# Fitting a minibinder to a YbjN domain

A tryptophan, flanked by a leucine and several charged side chains, stands out on a helix of our target, the YbjN domain-containing protein of Rhodopirellula baltica. What should a 74-residue minibinder offer this surface?

Target: MEPFVPAIWNVLHDGGIQRIEGTIPGDIHVHVSIEYLRERFGDEGDTIIVTLFDCDVFSHRLNNAEHAVSDLTAIANESLTILSTEMEGPLCRVFTGVGVLEVRCDGGAISLDSGRNVSLEELISVAEAYLDEWELRSKSSR

Starting binder: MSKKQELFFLKLQLKQQVIKAAKGLSKGKFKNIEEFFKDLVDIFKEIIKKNPEFADEVLDFFKELLLEIIEEFQ

Computed backbone of the complex, before any changes:
Amino acid sequence: MEPFVPAIWNVLHDGGIQRIEGTIPGDIHVHVSIEYLRERFGDEGDTIIVTLFDCDVFSHRLNNAEHAVSDLTAIANESLTILSTEMEGPLCRVFTGVGVLEVRCDGGAISLDSGRNVSLEELISVAEAYLDEWELRSKSSR
Amino acid sequence: MSKKQELFFLKLQLKQQVIKAAKGLSKGKFKNIEEFFKDLVDIFKEIIKKNPEFADEVLDFFKELLLEIIEEFQ
């Protein structure tokens, strides 16, 4: 069984991290811009929000850096792209292409910037529909 | 997890690894384009080796990813 939190990050593949709010230790709210998924929900807004509960690790290390950065504003200013996720014990490691975002928390939730709550099953279903339509459109354009 | 969801996550995994390799290409990770495409094929083979029941559907998806990448070279 994939843990809930890595699944969220994987479904948000290609998403851009725009804003990060919260405290460490504590709850973190990550605002992700991923237009082709966000628009499929229909309500007004630009982002999908990942809320991470009781985080005690949230930091980003650039590929050649000696030290990770934990300042949430600094991390958000990197405009990181979510590429892939792996687990290293209790750590969720999110590859960003320029570095690795490490997260350790006690679960997560998904919402839209409109205030609407979204289940993981709903997010997966929307992403499935998009990927199926993309595949069909690609085949049709040949 | 349903079989449809399993396939979705395999396609997503493949897409993620292909994009990672493509970013490596733009940063000079590969000696030439042949080594890049060999890496992509290896990625695909590893996924279907572990998930042989989805081989045909993953291959169809992989073809679409390759075609998109090839268009980027034109």
């Amino acid at each position: 069984m994939e843990p809930f939190v890595p699944a969220i990050w994987n479904v948000l593949h290609d998403g851009g991290i725009q804003r990060i709010e919260g405290t460490i230790p504590g709850d973190i709210h990550v605002h992700v811009s991923i237009e082709y998924l966000r628009e499929r929900f229909g309500d007004e807004g630009d982002t999908i929000i990942v809320t991470l509960f009781d985080c005690d690790v949230f930091s980003h290390r650039l590929n050649n850096a000696e030290h990770a950065v934990s300042d949430l504003t600094a991390i958000a200013n990197e405009s990181l792209t979510i590429l892939s996720t792996e687990m290293e014990g209790p750590l969720c490691r999110v590859f960003t292409g320029v570095g690795v975002l490490e997260v350790r928390c006690d679960g997560g939730a998904i919402s839209l910037d409109s205030g609407r709550n979204v289940s993981l099953e709903e997010l997966i279903s929307v992403a499935e529909a998009y990927l199926d339509e993309w595949e069909l459109r690609s085949k049709s354009s040949r | 997890m349903s079989k449809k969801q399993e396939l979705f996550f395999l396609k997503l995994q493949l897409k993620q690894q292909v994009i990672k390799a493509a970013k490596g290409l733009s940063k000079g990770k590969f000696k030439n384009i042949e080594e890049f495409f060999k890496d992509l094929v290896d990625i695909f083979k590893e996924i279907i080796k572990k998930n042989p029941e989805f081989a045909d559907e993953v291959l169809d998806f992989f073809k679409e990813l390759l075609l998109e990448i090839i268009e980027e070279f034109q």

Every structure and outcome here comes from computation, and none from measurement. Each round mutates the working design, the best binder so far; in every contact, the binder's residue does the touching and its partners belong to the target.

## 1. Q5D+F8M+F61L

On binder helix 1, Gln5 hydrogen-bonds to Glu121 and Phe8 rests on Ile124, Ala127, Glu128 and Leu131; on helix 3, Phe61 covers Leu131, Trp134 and Glu135. Does Q5D+F8M+F61L damage binding?

It does: predicted binding suffers badly, and no reliable pose emerges. Losing both rings and placing an acid near the target's Glu121 could each contribute.

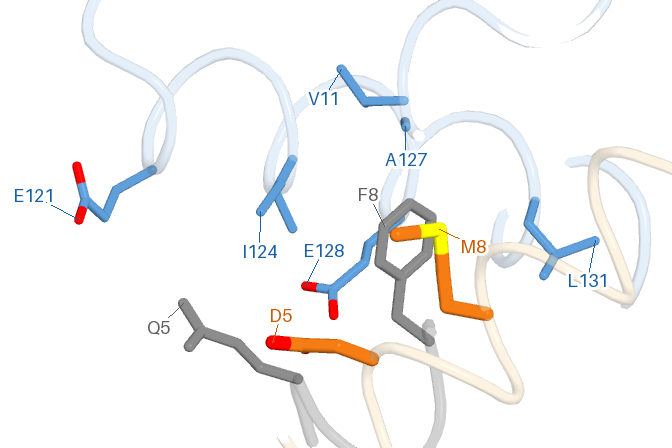
F8M and Q5D near target Glu121, Ile124 and Leu131, with old side chains gray, new ones orange and target residues blue. In every panel, a dashed line is a polar contact in that particular model; some don't hold up in repeat predictions, and the text doesn't count them.

## 2. Q5R+F8R+L67Y

Gln5 and Phe8 change again, along with Leu67, which leans on Arg142. What does Q5R+F8R+L67Y do to affinity?

It sharply reduces predicted affinity, leaving the binder's placement uncertain. A charge in Phe8's largely nonpolar seat is one suspect, though the mutations cannot be separated here.

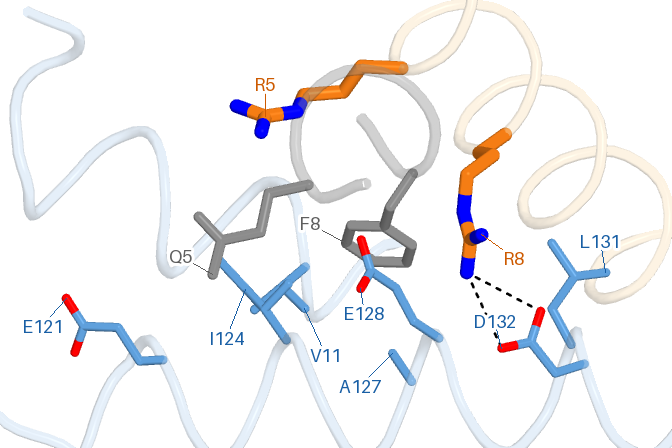
F8R and Q5R near target Glu121, Ile124, Glu128 and Leu131.

## 3. Q16P+D60E+E64I

Gln16 hydrogen-bonds to Asn10, and Asp60 grazes Glu135 and Lys139. Glu64 lies against Trp134 and Lys139, hydrogen-bonds to Ser138 and pairs with Arg142. Does Q16P+D60E+E64I strengthen or weaken the complex?

It greatly weakens the modelled complex, and no dependable arrangement remains. Proline may disrupt helix 1, but the blame could be shared.

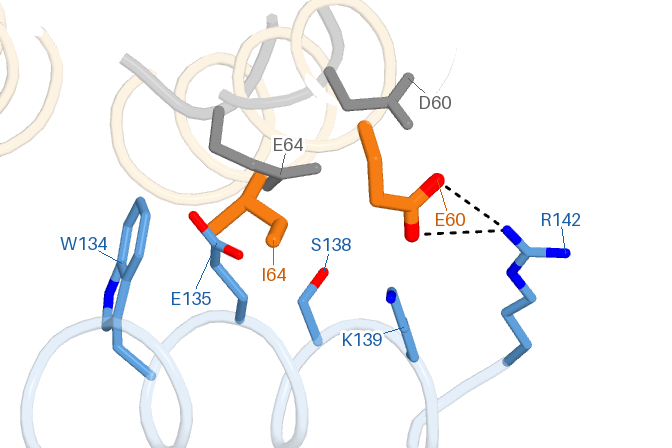
E64I and D60E near target Trp134, Lys139 and Arg142.

## 4. F61V

Take Phe61 alone, nestled against Leu131, Trp134 and Glu135. Does F61V hurt binding?

Yes, predicted binding falls steeply, with no trustworthy pose. Valine is short and branched, so it probably cannot span the surface the ring covers.

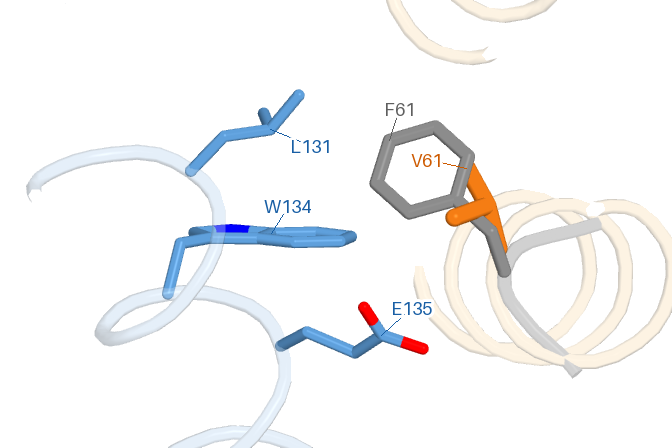
F61V laid onto the earlier design's pose, with target Leu131, Trp134 and Glu135.

## 5. F9W+K15T+I19N

Along helix 1, Phe9 touches Val11 and Ile124, Lys15 contacts His13 and pairs with Asp14, and Ile19 brushes those last two. How does F9W+K15T+I19N affect affinity?

Computed affinity drops heavily, and the docking becomes uncertain. A bulkier ring, a missing positive charge and two poorer helix formers are all possible causes.

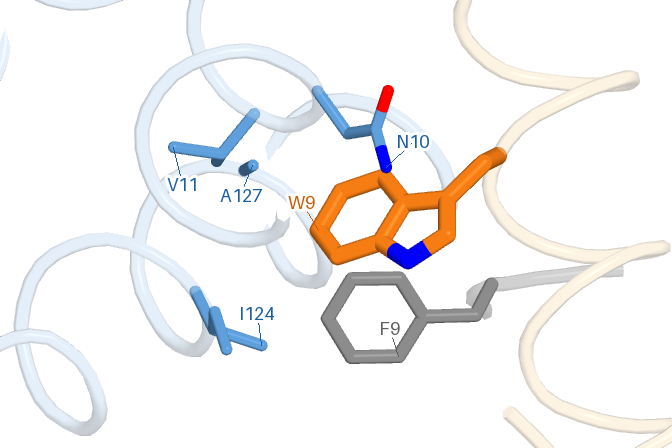
F9W near target Asn10, Val11, Ile124 and Ala127.

## 6. E64L

Glu64 holds Ser138 and Arg142 through its carboxylate. Does E64L make the complex stronger or weaker?

Neither: predicted binding is about the same, and the mutation is not kept. Leucine lies against Trp134, Glu135, Ser138 and Lys139, while the binder's Glu71 picks up Arg142, perhaps compensating. Elsewhere, Lys4 leaves Glu128 and Gln16 loses its bond to the Asn10 side chain.

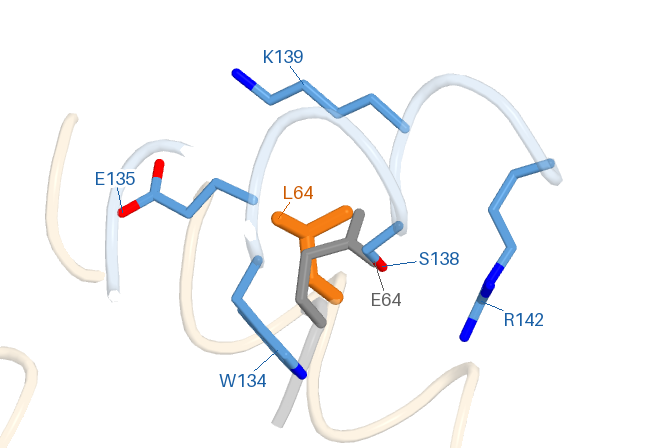
E64L near target Trp134, Ser138 and Arg142.

## 7. L65S

Leu65, on helix 3, only skims Trp134. Can L65S damage binding?

It can: predicted binding suffers greatly, without a settled pose. So faint a contact hardly explains this; leucine may support the binder's own fold in a way that small, polar serine cannot.

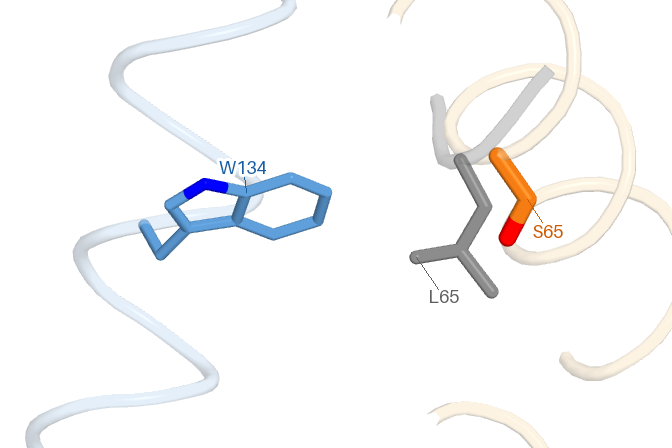
L65S laid onto the earlier design's pose, with target Trp134.

## 8. Q5R

Return to Gln5 and its hydrogen bond to Glu121. What does Q5R alone do to affinity?

It raises predicted affinity substantially and enters the working design. Arg5 forms salt bridges with Glu121 and Glu128 and lies along Ile124; Leu65 settles onto Trp134, while Leu12 leaves His13. A long, positive side chain seems well suited to acids flanking a nonpolar residue. Round 2's loss therefore probably arises from its other mutations.

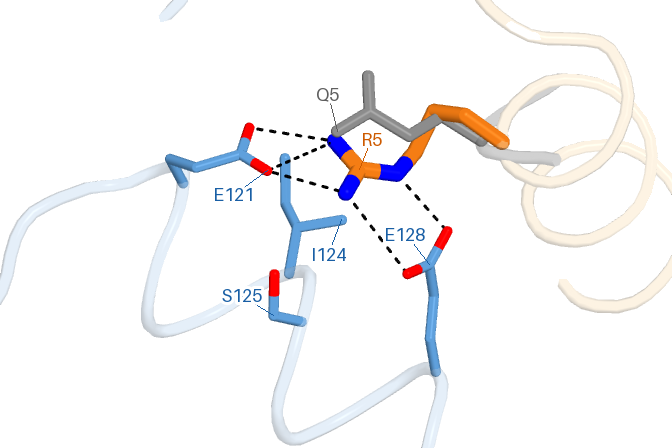
Q5R near target Glu121, Ile124, Ser125 and Glu128.

## 9. E64L

With Arg5 in place, Glu64 still engages Ser138 and Arg142. Does E64L now strengthen or weaken the complex?

It weakens the predicted complex severely. Leucine makes the same contacts as in round 6, but Glu71 gains no bridge to Arg142. Ile19 also loses His13, and Lys27 its hydrogen bond to the Gly97 backbone. The missing compensation may matter, though the contacts leave the difference partly unexplained.

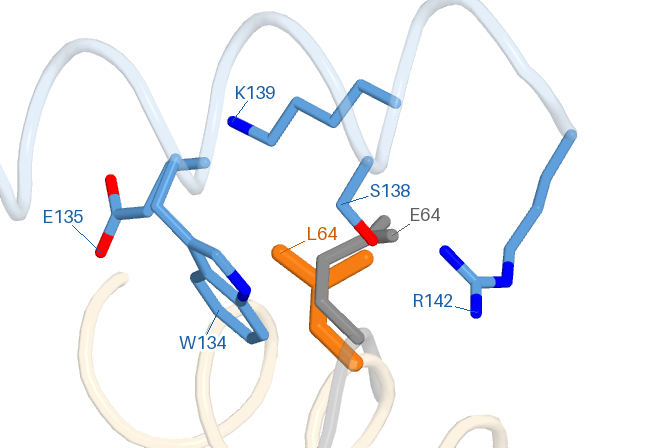
E64L near target Trp134, Ser138, Lys139 and Arg142.

## 10. I47V+D60E+F61V

Ile47, on helix 2, has no lasting target contact, Asp60 grazes Glu135 and Lys139, and Phe61 sits against Trp134. Does I47V+D60E+F61V harm binding?

Yes, predicted binding is far poorer and the pose unresolved. Judging by round 4, F61V could be enough.

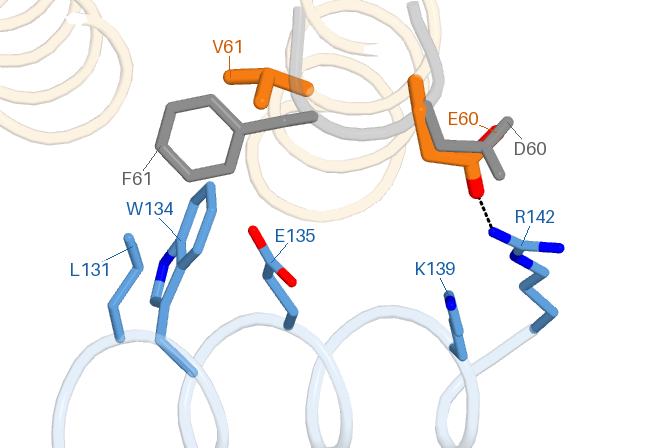
F61V and D60E near target Leu131, Trp134, Glu135 and Lys139.

## 11. E64L+L65F+E68Y

Glu64 and Leu65 both press on Trp134, which Glu68 just reaches. What becomes of affinity with E64L+L65F+E68Y?

Predicted affinity plunges, and no credible placement appears. The added rings might crowd the tryptophan, but E64L alone is already costly in this working design.

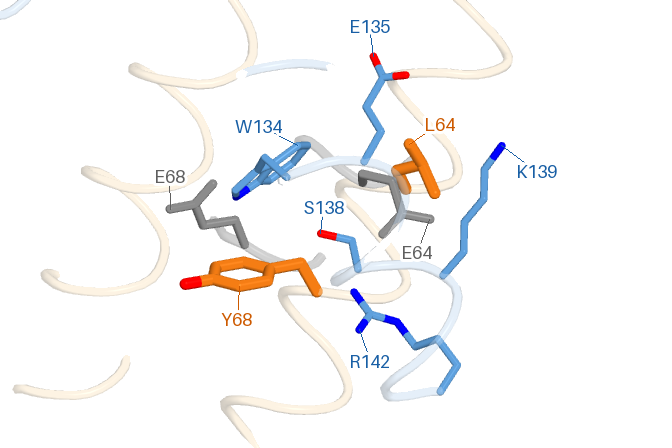
E64L and E68Y near target Trp134, Ser138 and Arg142.

## 12. Q17E+I19R+K23F

On helix 1, Gln17 has no regular partner, Ile19 touches His13, and Lys23 touches Leu83. Does Q17E+I19R+K23F tighten or loosen the complex?

It tightens the modelled complex, and all three mutations join the working design. Arg19 keeps His13 and pairs with Asp14, Phe23 covers Leu83 and Gly97, and Glu17 remains unengaged. Elsewhere, Arg5 hydrogen-bonds to Ser125, Leu12 regains His13 and Lys15 regains Asp14, while Lys11 loses Leu131 and Lys27 loses Gly97. Charge pairing and broader nonpolar contact plausibly help, but no single mutation can claim the gain.

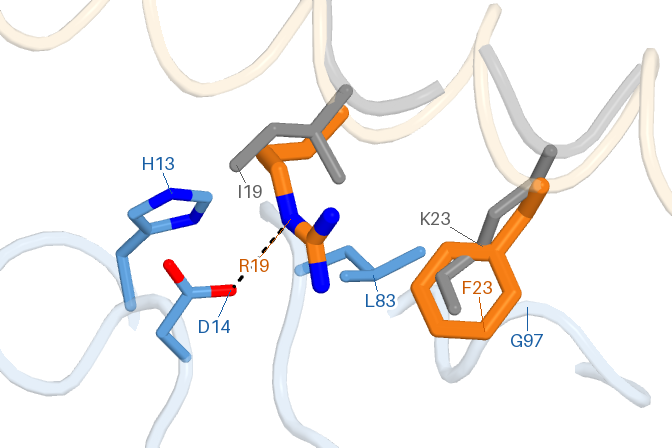
I19R and K23F near target His13, Asp14, Leu83 and Gly97.

## 13. L67A

Leu67 rests against Arg142. Does trimming it with L67A damage binding?

It doesn't; predicted binding holds roughly steady, and the working design keeps leucine. Alanine still reaches Arg142, and Glu64 adds a hydrogen bond to the Lys139 backbone, so bulk here seems dispensable.

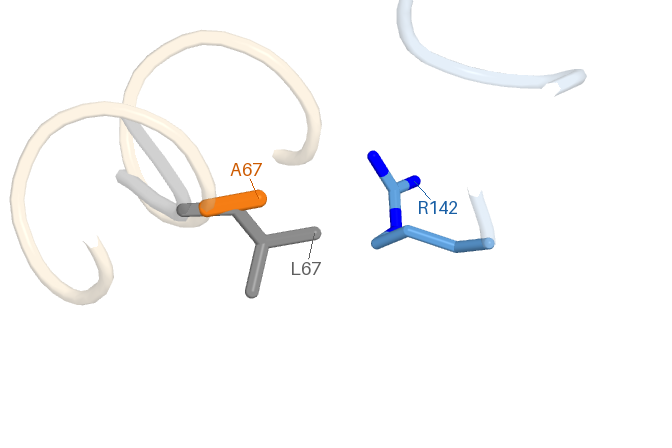
L67A beside target Arg142.

## 14. Q16W

Gln16 hydrogen-bonds to the Asn10 backbone and fits against His13 and Ser84. What does Q16W do to affinity?

It greatly reduces computed affinity. Of those partners, tryptophan retains only Ser84; Leu12 also loses His13, Phe23 loses Leu83, and Lys4 its salt bridge with Asp132. The large ring probably sacrifices the hydrogen bond and shifts helix 1.

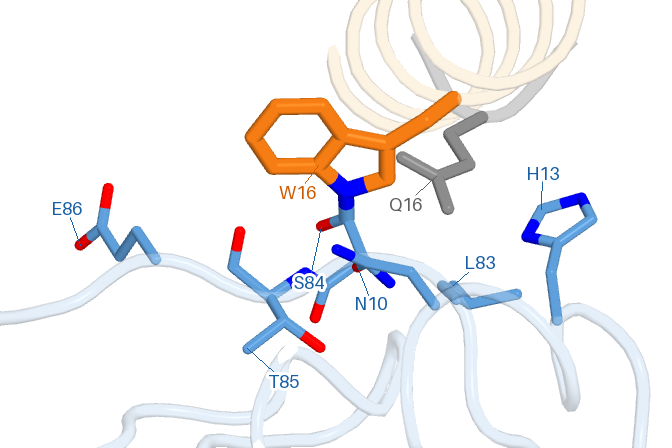
Q16W near target Asn10, His13, Leu83 and Ser84.

## 15. Q16P+F61V+E64Q

Gln16 holds Asn10, Phe61 meets Trp134, and Glu64 pairs with Arg142. Is the complex stronger or weaker after Q16P+F61V+E64Q?

Far weaker, by prediction, with no pose to rely on. F61V may again suffice, although proline in a helix and a neutralized acid could add to the cost.

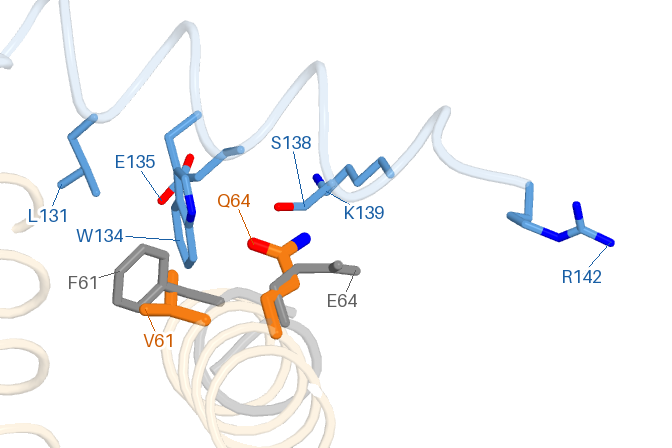
E64Q and F61V near target Leu131, Trp134 and Arg142.

## 16. F8H

Phe8 still spans Ile124, Ala127, Glu128 and Leu131. Does F8H, which keeps an aromatic ring, damage binding?

It does; predicted binding suffers heavily. Histidine keeps the other partners but misses Ile124, while Arg5 adds close contact with Glu128 and Glu64 fits less snugly against Ser138. This patch apparently prefers a larger, less polar ring.

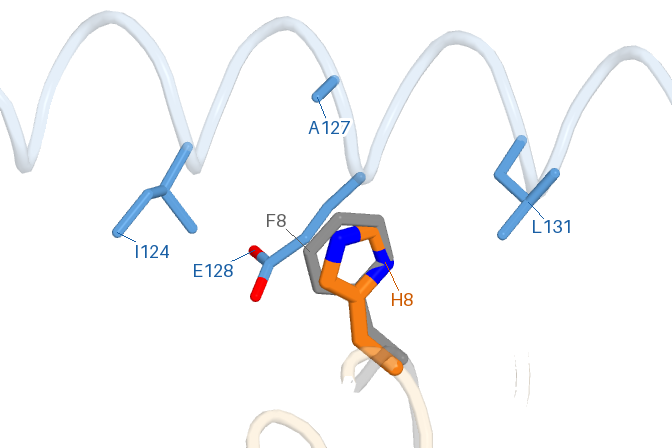
F8H near target Ile124, Ala127, Glu128 and Leu131.

## What does this target want?

The best design carries Q5R+Q17E+I19R+K23F. Its interface is confidently modelled, and its predicted binding is far better than the starting binder's.

Final binder: MSKKRELFFLKLQLKQEVRKAAFGLSKGKFKNIEEFFKDLVDIFKEIIKKNPEFADEVLDFFKELLLEIIEEFQ

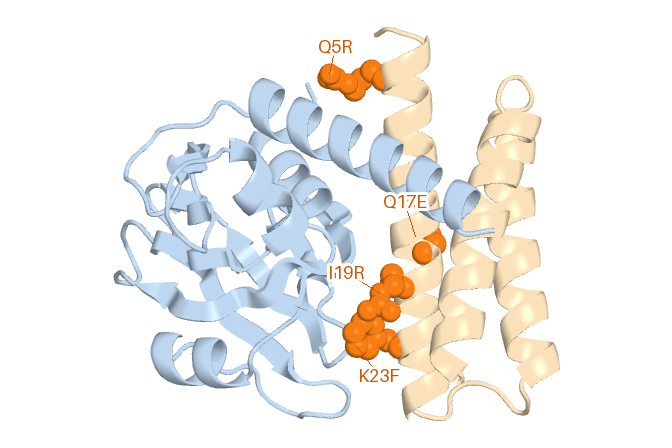
The whole final complex, with the target pale blue, the binder pale orange and side chains that differ from the start as orange spheres.

The predictions favor phenylalanines at binder positions 8 and 61, against the target helix bearing Ile124, Leu131 and Trp134, with leucine at 65. They favor arginine at 5, between the target's Glu121 and Glu128, glutamine at 16 for the Asn10 backbone, and glutamate at 64 for Ser138 and Arg142. Arg19 facing Asp14 and Phe23 covering Leu83 are favored as a set with Glu17, while position 67 tolerates alanine.

They argue against shrinking either central phenylalanine, putting serine at 65 or forcing tryptophan into 16. They also counsel caution over leucine at 64, which is tolerated in one design and very costly in its close relative.